A binder for Cse2/CasB, a type I-E CRISPR-associated protein, had to fit a chemically mixed site. Nonpolar side chains on helices lay near loops that presented charges and backbone groups, and any polar group stripped of water would need a new partner. None of the binders described here was made or assayed; all structures and outcomes were computed.

The target sequence was: MTDTIEKVASTNPPTKQATRYLGNCTPIVMAWHQRLLEIKNKAQQLQGEDGEENSAYLQFFRTTISASDAAKLKRCQHMDDVAMQPAFIALWQQVEPTLIKSIANHRAYNHQISDNTFAAWLAVAWVLSQVRTVDDRYLVASSGKSKRQLNNTLACVAGQRQDDGDRPLITPLRFEKLISARDPDNFVSLLARMVAQLQQQGQAINVVWLANDILHWFADYQGSNYRTPKDKLTVQWSLTYYQMYSD

The starting binder, a three-helix protein of 66 residues, was: MTKSQFLRVKIATLFELAEEKGIEDESGEEIFKLLVAIEEEVEKSDEDFSKTRELLDEVKEKLASQ

The two are predicted to dock like this:
């Protein structure tokens, strides 16, 4: 068989990528957003007849998030409106103890979740609630494609060319406005509008990796992750966007 | 909800479990490769999960031996 070189080089070894900022919250966000998609699509709930273990997270969200709750979350005008929404509260009920357990396991200085982290999760919930067409790949970036990656995936999508021209799906002016945002309210509002624009164009968005990027931005905002400019999310997004745009 | 969506949550749960256990050596690489293979099978088809079941059983066995 003469395919050995491509099997070794192209499909494996994939670079291991982890949702660094989501960590153990990754399956929680997946299950939470899957519940929102179930409501949107009126999807039939998974049966237990196949012997598959149901996700405890998905079962929880099926009991705690109604169609009315999901609709109210999507209609919020600002991330500040999100904190009292039942759909967010359900998410937070799973996220908070997971974060606290992670803090304790790393012998952190305290067992309190910062206001910045809470705000980041408000942003995650609001922005992700706007996504209806999903790219749900988690470990597999792309089969042999160099233009798509798991991290920074929103910048990849934004930088893709339109079908009938040389212009990216999101203009450089609009993209630069997003990455230049200095406060959370402005950043989240611009991000939500960009997500909405991409969704209107029918573009699939990877909600898990987008959630990871949002948490990354808030970590940068707090100043806790700066080591070099390359570690900053907006630098990584800019490099990714312009690589896709020039291709 | 399709079975593929449920399986993706399971993949993420198993990946995070393996990361939490700190399985670093050859076993960790094998588990990661199996999880990638499961996701690839899920992406190919929403209807045929026979290979997915075989791969899941293998992941569970490797995790149980840790």
């Amino acid at each position: 068989m003469t395919d050995t070189i491509e099997k070794v080089a192209s499909t494996n070894p994939p670079t291991k990528q982890a949702t660094r900022y989501l960590g153990n919250c990754t399956p929680i966000v997946m299950a939470w957003h899957q519940r929102l998609l179930e409501i949107k699509n009126k999807a039939q709930q998974l049966q237990g007849e196949d012997g598959e273990e149901n996700s405890a997270y998905l079962q929880f969200f099926r009991t705690t998030i109604s169609a009315s709750d999901a609709a109210k979350l999507k209609r919020c005008q600002h991330m500040d409106d999100v904190a009292m929404q039942p759909a967010f509260i359900a998410l937070w009920q799973q996220v908070e103890p997971t974060l606290i357990k992670s803090i304790a396991n790393h012998r952190a200085y305290n067992h309190q979740i910062s206001d910045n982290t809470f705000a980041a999760w408000l942003a995650v919930a609001w922005v992700l609630s706007q996504v209806r067409t999903v790219d749900d790949r988690y470990l597999v970036a792309s089969s042999g494609k160099s233009k798509r990656q798991l991290n920074n995936t929103l910048a990849c999508v934004a930088g893709q060319r339109q079908d009938d021209g040389d212009r990216p799906l999101i203009t450089p002016l609009r993209f630069e406005k997003l990455i230049s945002a200095r406060d959370p309210d402005n950043f989240v509002s611009l991000l939500a509008r960009m997500v909405a624009q991409l969704q209107q164009q029918g573009q699939a968005i990877n909600v898990v990796w987008l959630a990871n990027d949002i948490l990354h931005w808030f970590a940068d905002y707090q100043g806790s992750n700066y080591r070099t400019p390359k570690d900053k999310l907006t630098v990584q997004w800019s490099l990714t966007y312009y690589q896709m745009y020039s291709d | 909800m399709t079975k593929s969506q449920f399986l993706r949550v399971k993949i993420a749960t198993l990946f995070e479990l393996a990361e939490e256990k700190g399985i670093e050596d050859e076993s960790g690489e094998e588990i990661f490769k199996l999880l990638v293979a499961i996701e690839e099978e899920v992406e190919k088809s929403d209807e045929d999960f026979s290979k997915t079941r075989e791969l899941l059983d293998e992941v569970k066995e490797k995790l149980a031996s840790q």

The starting binder served as the first lead, and each design was built on the current lead and compared with it.

The first design put isoleucine in place of Val9 and aspartate in place of Glu16, both on the first helix. Val9 had rested against target Pro27, Met30 and Ala31, while Glu16 had met target Gly23 and Asn24 and hydrogen-bonded to Tyr138. According to the structural model, the pair greatly decreased binding. No reliable complex emerged, leaving crowding by isoleucine and the shorter reach of aspartate as possible causes.

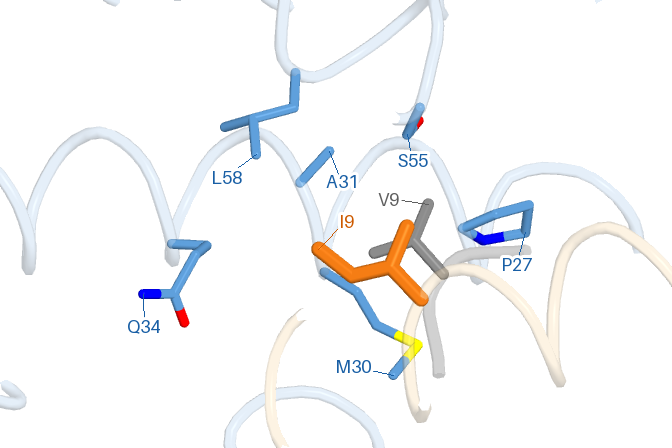
Isoleucine in place of Val9 near target Pro27, Met30 and Ala31, with the old side chain gray, the new one orange and target residues blue. Only one of the repeated predictions is pictured each time, with dashes for its possible hydrogen bonds; the text counts only contacts that most of the models share.

Next came tyrosine in place of Arg8 and leucine in place of Phe15. Arg8 had formed a salt bridge and a backbone hydrogen bond with target Asp136, and Phe15 had lain against target Lys16, Ala18, Tyr138 and Leu139. If these substitutions were made, binding would probably be severely compromised. The model could not place the binder, perhaps because it had lost both a charge pair and a broad aromatic face.

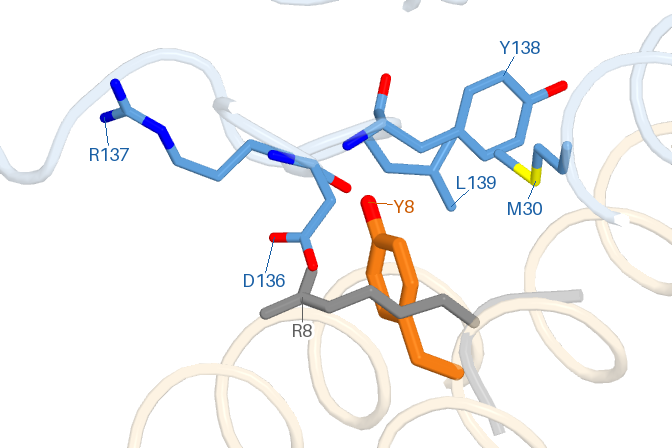
Tyrosine in place of Arg8, overlaid on the lead's pose near target Asp136 and Arg137.

The third design had tyrosine in place of Glu16, the partner of target Tyr138, and aspartate in place of Glu39. From the second helix, Glu39 had hydrogen-bonded to the backbone of target Tyr138, Leu139 and Val140. The computed verdict was strongly detrimental, with no dependable binding geometry. Aspartate, one methylene shorter, may have fallen short of that backbone, though the bulky tyrosine could also have interfered.

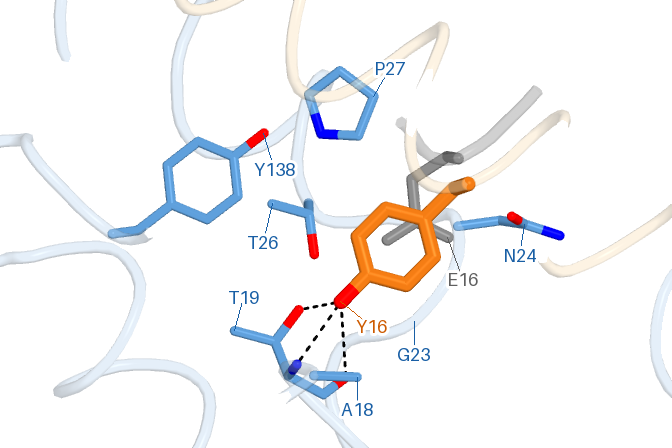
Tyrosine in place of Glu16 near target Gly23, Asn24 and Tyr138.

Tyrosine in place of Lys3 and lysine in place of Arg8 altered the residues that had paired with target Asp50 and Asp136, respectively. This binder was predicted to bind far more weakly than the current lead, and its position was uncertain. Tyrosine could not form a salt bridge, and lysine may have lacked the spread of hydrogen-bond donors that arginine offered.

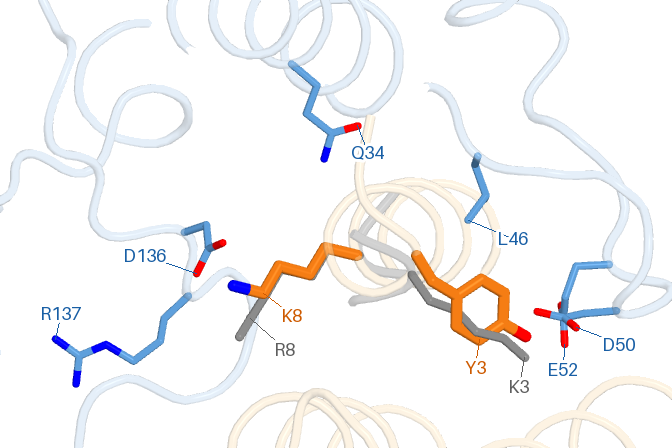
Tyrosine in place of Lys3 and lysine in place of Arg8, overlaid on the lead's pose near target Asp50 and Asp136.

Another design put tyrosine in place of both Leu7 and Leu35, and lysine in place of third-helix Arg53. Only Leu35 had shown a contact, grazing target Leu139. Modelled binding trailed far behind the current lead, and no convincing complex formed. The contacts did not explain this, although larger rings might have disturbed the binder's own packing.

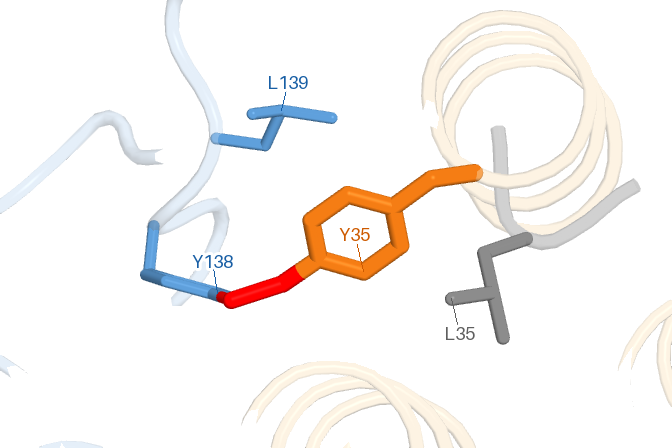
Tyrosine in place of Leu35 near target Tyr138 and Leu139.

The sixth design carried glutamine in place of Lys10, which had brushed target Glu52 and Glu53, and asparagine in place of Glu16, which had met target Gly23, Asn24 and Tyr138. According to the model, these substitutions increased binding, and the design became the current lead. Gln10 only skimmed target Glu52, and Asn16 lay against target Asn24 without the hydrogen bond to Tyr138. A neutral amide may have cost less to shield from water than a carboxylate, but neither substitution could be credited separately.

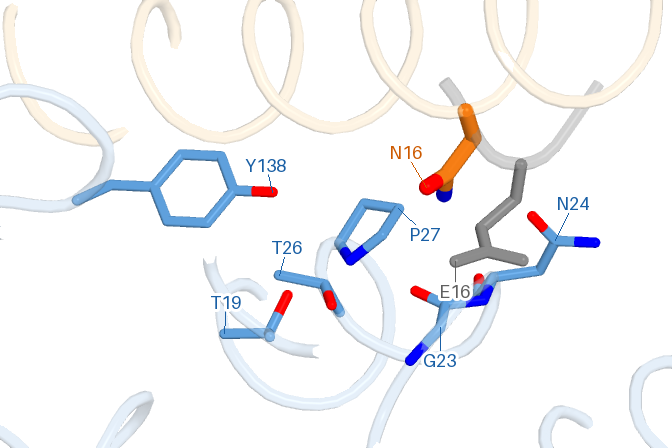
Asparagine in place of Glu16 near target Gly23, Asn24 and Tyr138.

With Gln10 and Asn16 retained, valine was put in place of Ala12, tryptophan in place of Phe32 and aspartate in place of Glu43. Ala12 had nestled among target Pro27, Met30 and Tyr138, Phe32 had touched target Leu139, and Glu43 had paired with target Arg137. With these changes, binding would probably be badly compromised. No trustworthy arrangement was found, and either enlarged side chain might have held the surfaces apart.

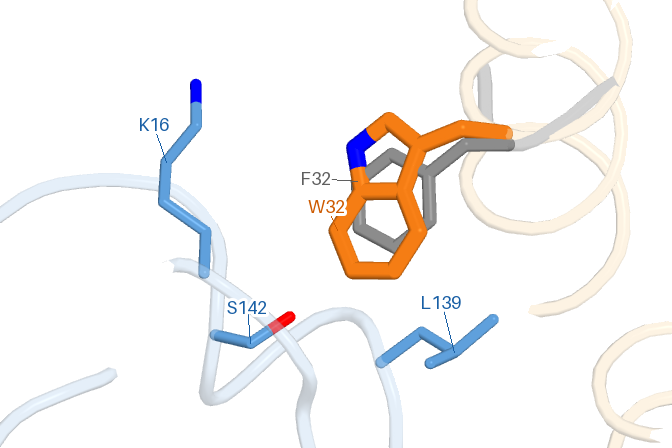
Tryptophan in place of Phe32, overlaid on the lead's pose near target Lys16 and Leu139.

Tryptophan in place of Phe32 was then combined with isoleucine in place of Leu35 and arginine in place of Glu39. Phe32 had leaned on target Leu139 and Leu35 had grazed it, while Glu39 had bonded to the backbone there. The predicted effect was highly detrimental, and the binder found no settled position. Arginine could not accept hydrogen bonds from backbone amides as a carboxylate could, which was one plausible cause.

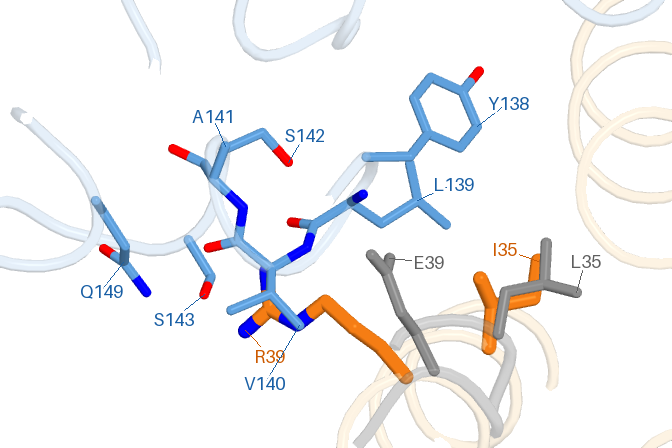
Arginine in place of Glu39 and isoleucine in place of Leu35, overlaid on the lead's pose near target Tyr138, Leu139 and Val140.

The ninth design placed leucine at both Glu20 and Arg53, which had made only glancing contact with target Asn24 and Asp50, respectively. It was expected to bind much more weakly than the current lead, and it yielded no credible complex. Such marginal contacts offered little explanation.

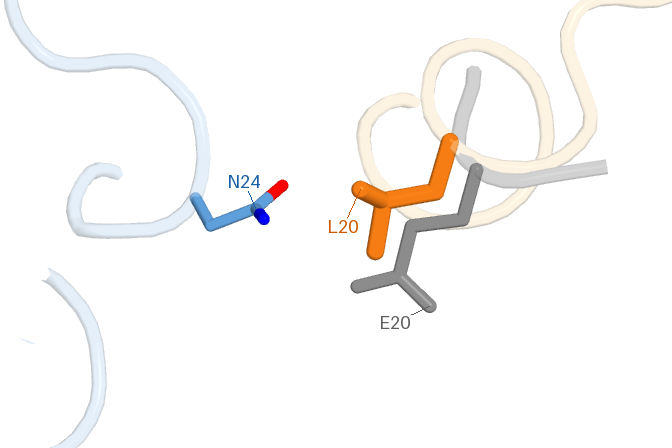
Leucine in place of Glu20, overlaid on the lead's pose near target Asn24.

Valine in place of Leu7 and tyrosine in place of Glu19 changed two first-helix residues with no persistent target contact in the current lead. Computed binding fell far short of the lead's. Val7 remained out of contact and Tyr19 just reached target Arg20. Elsewhere, Gln5 lost its backbone hydrogen bond to target Gln34, and Val9 left target Ala31, suggesting an indirect disturbance of the helix.

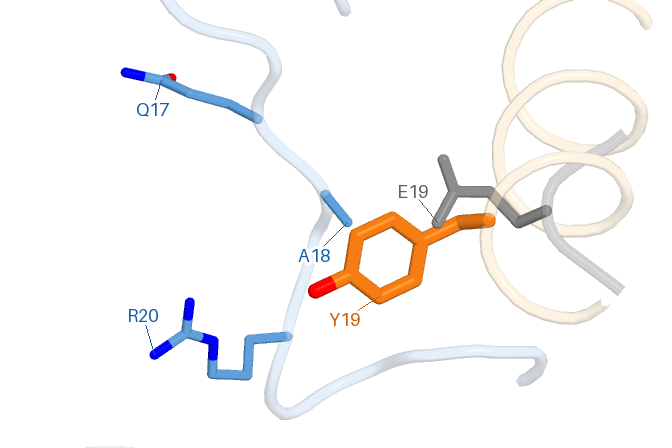
Tyrosine in place of Glu19 near target Gln17, Ala18 and Arg20.

The next design had alanine in place of Arg8, the partner of target Asp136, and tyrosine in place of Glu40, which had skimmed target Val140. The model indicated a large decrease in binding and gave no firm placement. Losing the salt bridge was a likely contributor, consistent with the other Arg8 replacements, although none had been made alone.

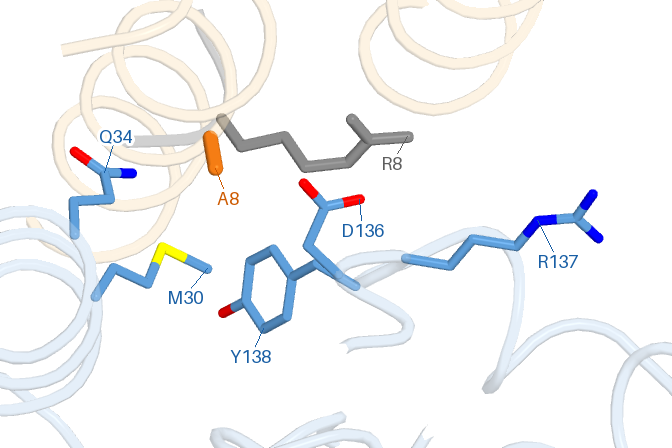
Alanine in place of Arg8, overlaid on the lead's pose near target Asp136.

Arginine in place of Ser4, phenylalanine in place of Glu30 and aspartate in place of Glu43 followed. Only Glu43 had held a lasting contact, its salt bridge with target Arg137. If these substitutions were made, binding would probably be improved, so this design became the current lead. Phe30, on the second helix, covered target Ile5 and Ala9, Asp43 kept the salt bridge, and Arg4 found no regular partner. The binder shifted, bringing Met1, Thr13 and Asn16 against target Ala31, Pro27 and Gly23, respectively, while Gln5 lost its hydrogen bond to target Gln34. Burial of nonpolar surface by Phe30 was a plausible, though unisolated, source of the gain.

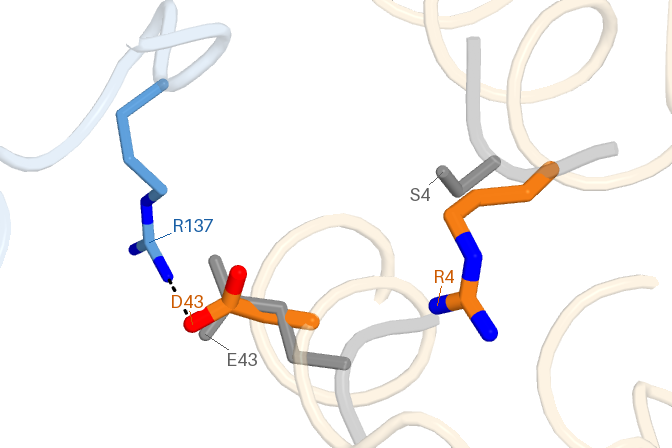
Aspartate in place of Glu43 and arginine in place of Ser4, with target Arg137 drawn and the earlier binder overlaid on the new pose.

On this background, glycine was put in place of Ala37, aspartate in place of Glu40 and serine in place of Glu58. The original residues had touched target Val8, Val140 (faintly) and Ile5, respectively. The computed verdict was detrimental. Asp40 gained a salt bridge with target Arg137, but Gly37 scarcely reached Val8 and Ser58 left Ile5, while Phe32 lost target Pro13 and Leu139. Lost packing, and perhaps glycine's tendency to loosen helices, apparently outweighed the new charge pair.

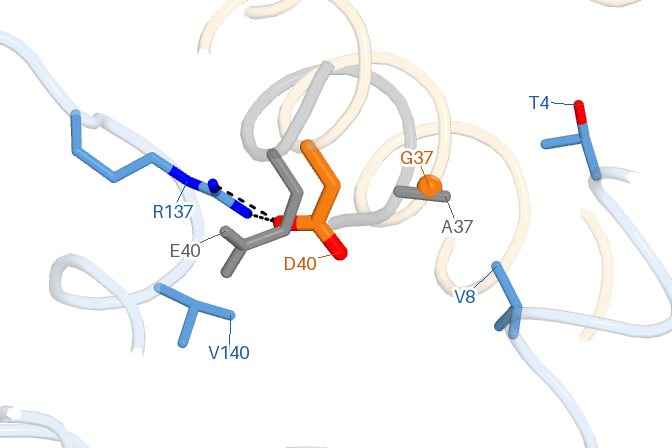
Aspartate in place of Glu40 and glycine in place of Ala37 near target Val8, Arg137 and Val140.

The fourteenth design had glutamate in place of Phe30, leucine in place of Phe32 and arginine in place of Leu34. Phe30 had covered target Ile5 and Ala9, Phe32 had spanned target Pro13, Pro14, Lys16 and Leu139, and Leu34 had met target Val8. This binder was predicted to bind far more weakly than the current lead. Glu30 and Arg34 made no lasting contact, Leu32 kept only target Pro14, and the salt bridge from Glu19 to target Lys16 disappeared. Charged groups and a smaller side chain presumably covered this largely hydrophobic surface poorly.

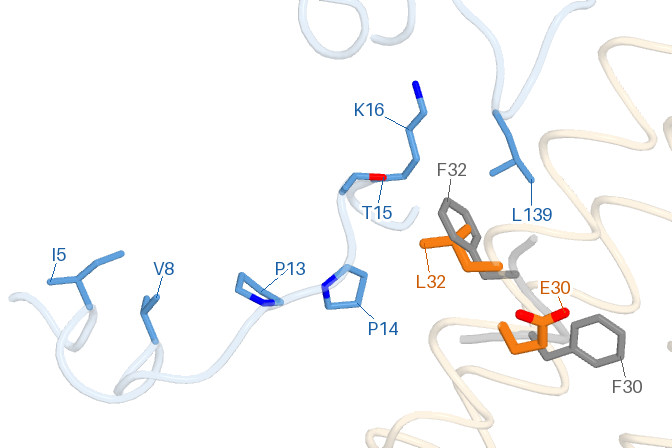
Leucine in place of Phe32 and glutamate in place of Phe30 near target Ile5, Pro14 and Leu139.

Glutamate in place of Asn16 was paired with alanine in place of Leu35. In the current lead, Asn16 had met target Gly23 and Asn24 and hydrogen-bonded to Tyr138, whereas Leu35 had only brushed target Leu139. Predicted binding lagged far behind the lead's, with no well-defined complex. Because the starting binder had accommodated Glu16, a cavity left within the binder by alanine was as reasonable a suspect as the restored charge.

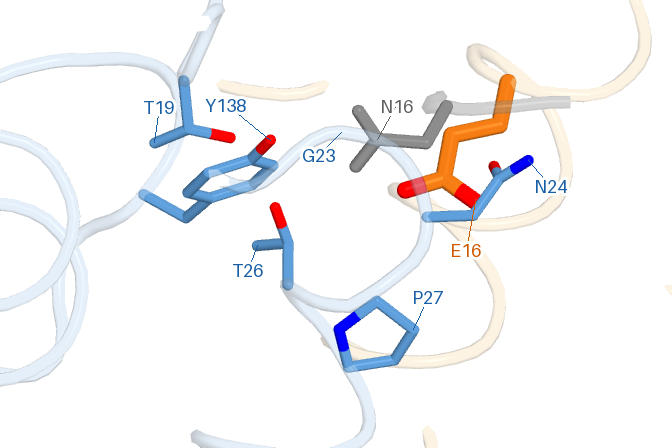
Glutamate in place of Asn16, overlaid on the lead's pose near target Gly23, Asn24 and Tyr138.

Glutamate was next put in place of Phe15, which had lain among target Lys16, Ala18, Tyr138 and Leu139, and tryptophan in place of Glu58, which had touched target Ile5. According to the model, binding decreased sharply. Glu15 made only a hydrogen bond to target Tyr138, and Trp58 reached target Met1 and Ile5. The binder moved, costing Arg8 its hydrogen bond to the target Asp136 backbone and Ala12 its contact with target Met30. The new interactions apparently could not replace the phenyl ring's packing.

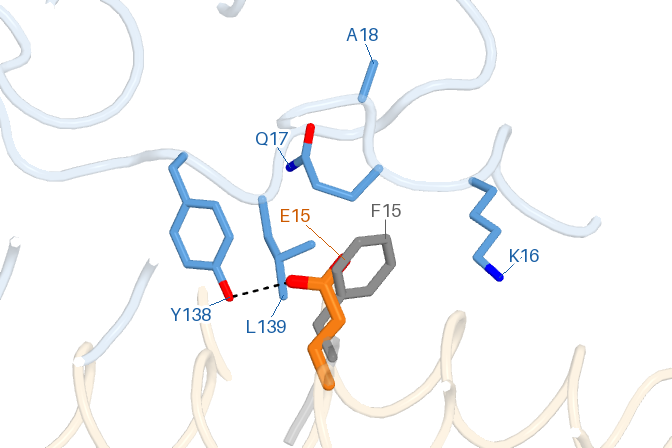
Glutamate in place of Phe15 near target Lys16, Ala18, Tyr138 and Leu139.

Another design put isoleucine in place of Ala12, valine in place of Leu17 and isoleucine in place of Leu34. Ala12 had fitted against target Pro27, Met30 and Tyr138, Leu17 had grazed target Asn24, and Leu34 had touched target Val8. With these substitutions, binding would probably be greatly compromised. The model produced no reliable complex. Like valine earlier, isoleucine may have overfilled position 12, and all three new residues were β-branched, a shape that helices tend to disfavor.

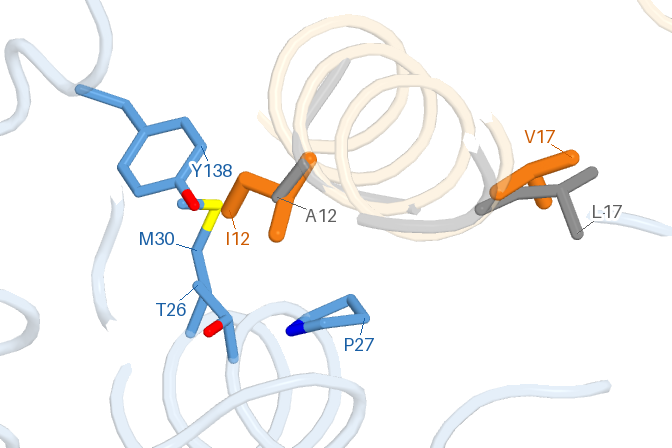
Isoleucine in place of Ala12 and valine in place of Leu17, overlaid on the lead's pose near target Pro27, Met30 and Tyr138.

The eighteenth design had alanine in place of both Thr13 and Ser27, and aspartate in place of Glu39. Thr13 had touched target Pro27, Ser27 had lacked a regular partner, and Glu39 had bonded to the backbone of target Tyr138, Leu139 and Val140. The predicted effect was strongly detrimental, and the binder's placement was unresolved. As in the earlier design with Asp39, the carboxylate may have lacked the necessary reach.

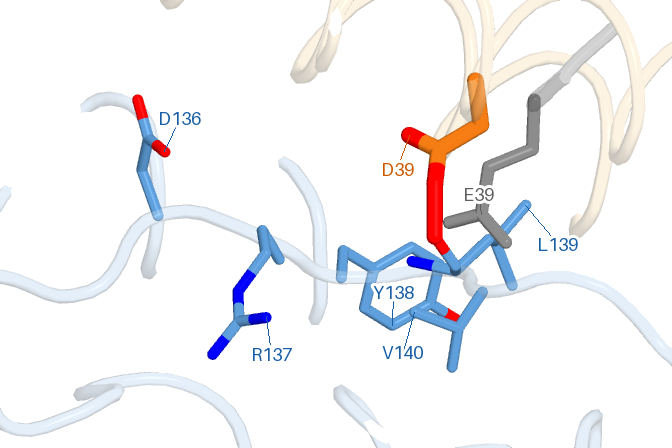
Aspartate in place of Glu39 near target Tyr138, Leu139 and Val140.

The twelfth design was therefore the best overall, carrying Arg4, Gln10, Asn16, Phe30 and Asp43. It had a confidently modelled interface and was predicted to bind far better than the starting binder.

Its sequence was: MTKRQFLRVQIATLFNLAEEKGIEDESGEFIFKLLVAIEEEVDKSDEDFSKTRELLDEVKEKLASQ

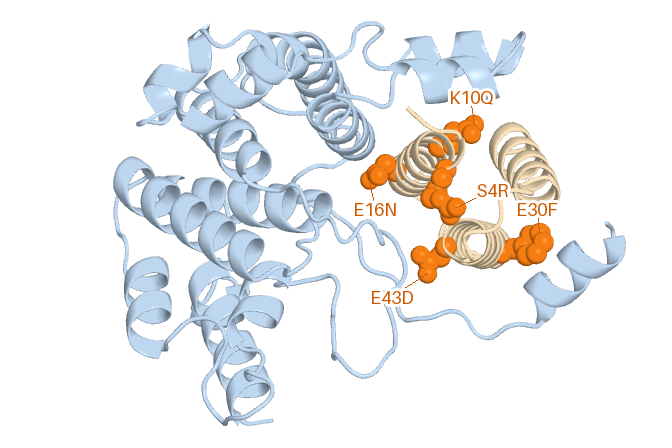
The final complex, with the target pale blue, the binder pale orange and side chains that differ from the start as orange spheres.

Although substitutions always came in groups, the predictions favored a consistent pattern. The target loop from Asp136 to Val140 was best served by arginine at binder position 8 for Asp136, an acidic residue at 43 for Arg137, and a full-length glutamate at 39 for the backbone. Phenylalanines at 15 and 32 covered target Leu139 and Lys16. Against the target helix bearing Pro27 and Met30, the predictions favored compact residues, valine at 9 and alanine at 12, with asparagine nearby at 16. Target Ile5, Val8 and Ala9 were matched by nonpolar side chains at binder positions 30, 34 and 37. The models argued against adding bulk at 12, putting charges on the hydrophobic contacts, shortening or reversing the charge at 39, and assuming that residues with little target contact, such as Leu7 and Leu35, could be changed freely.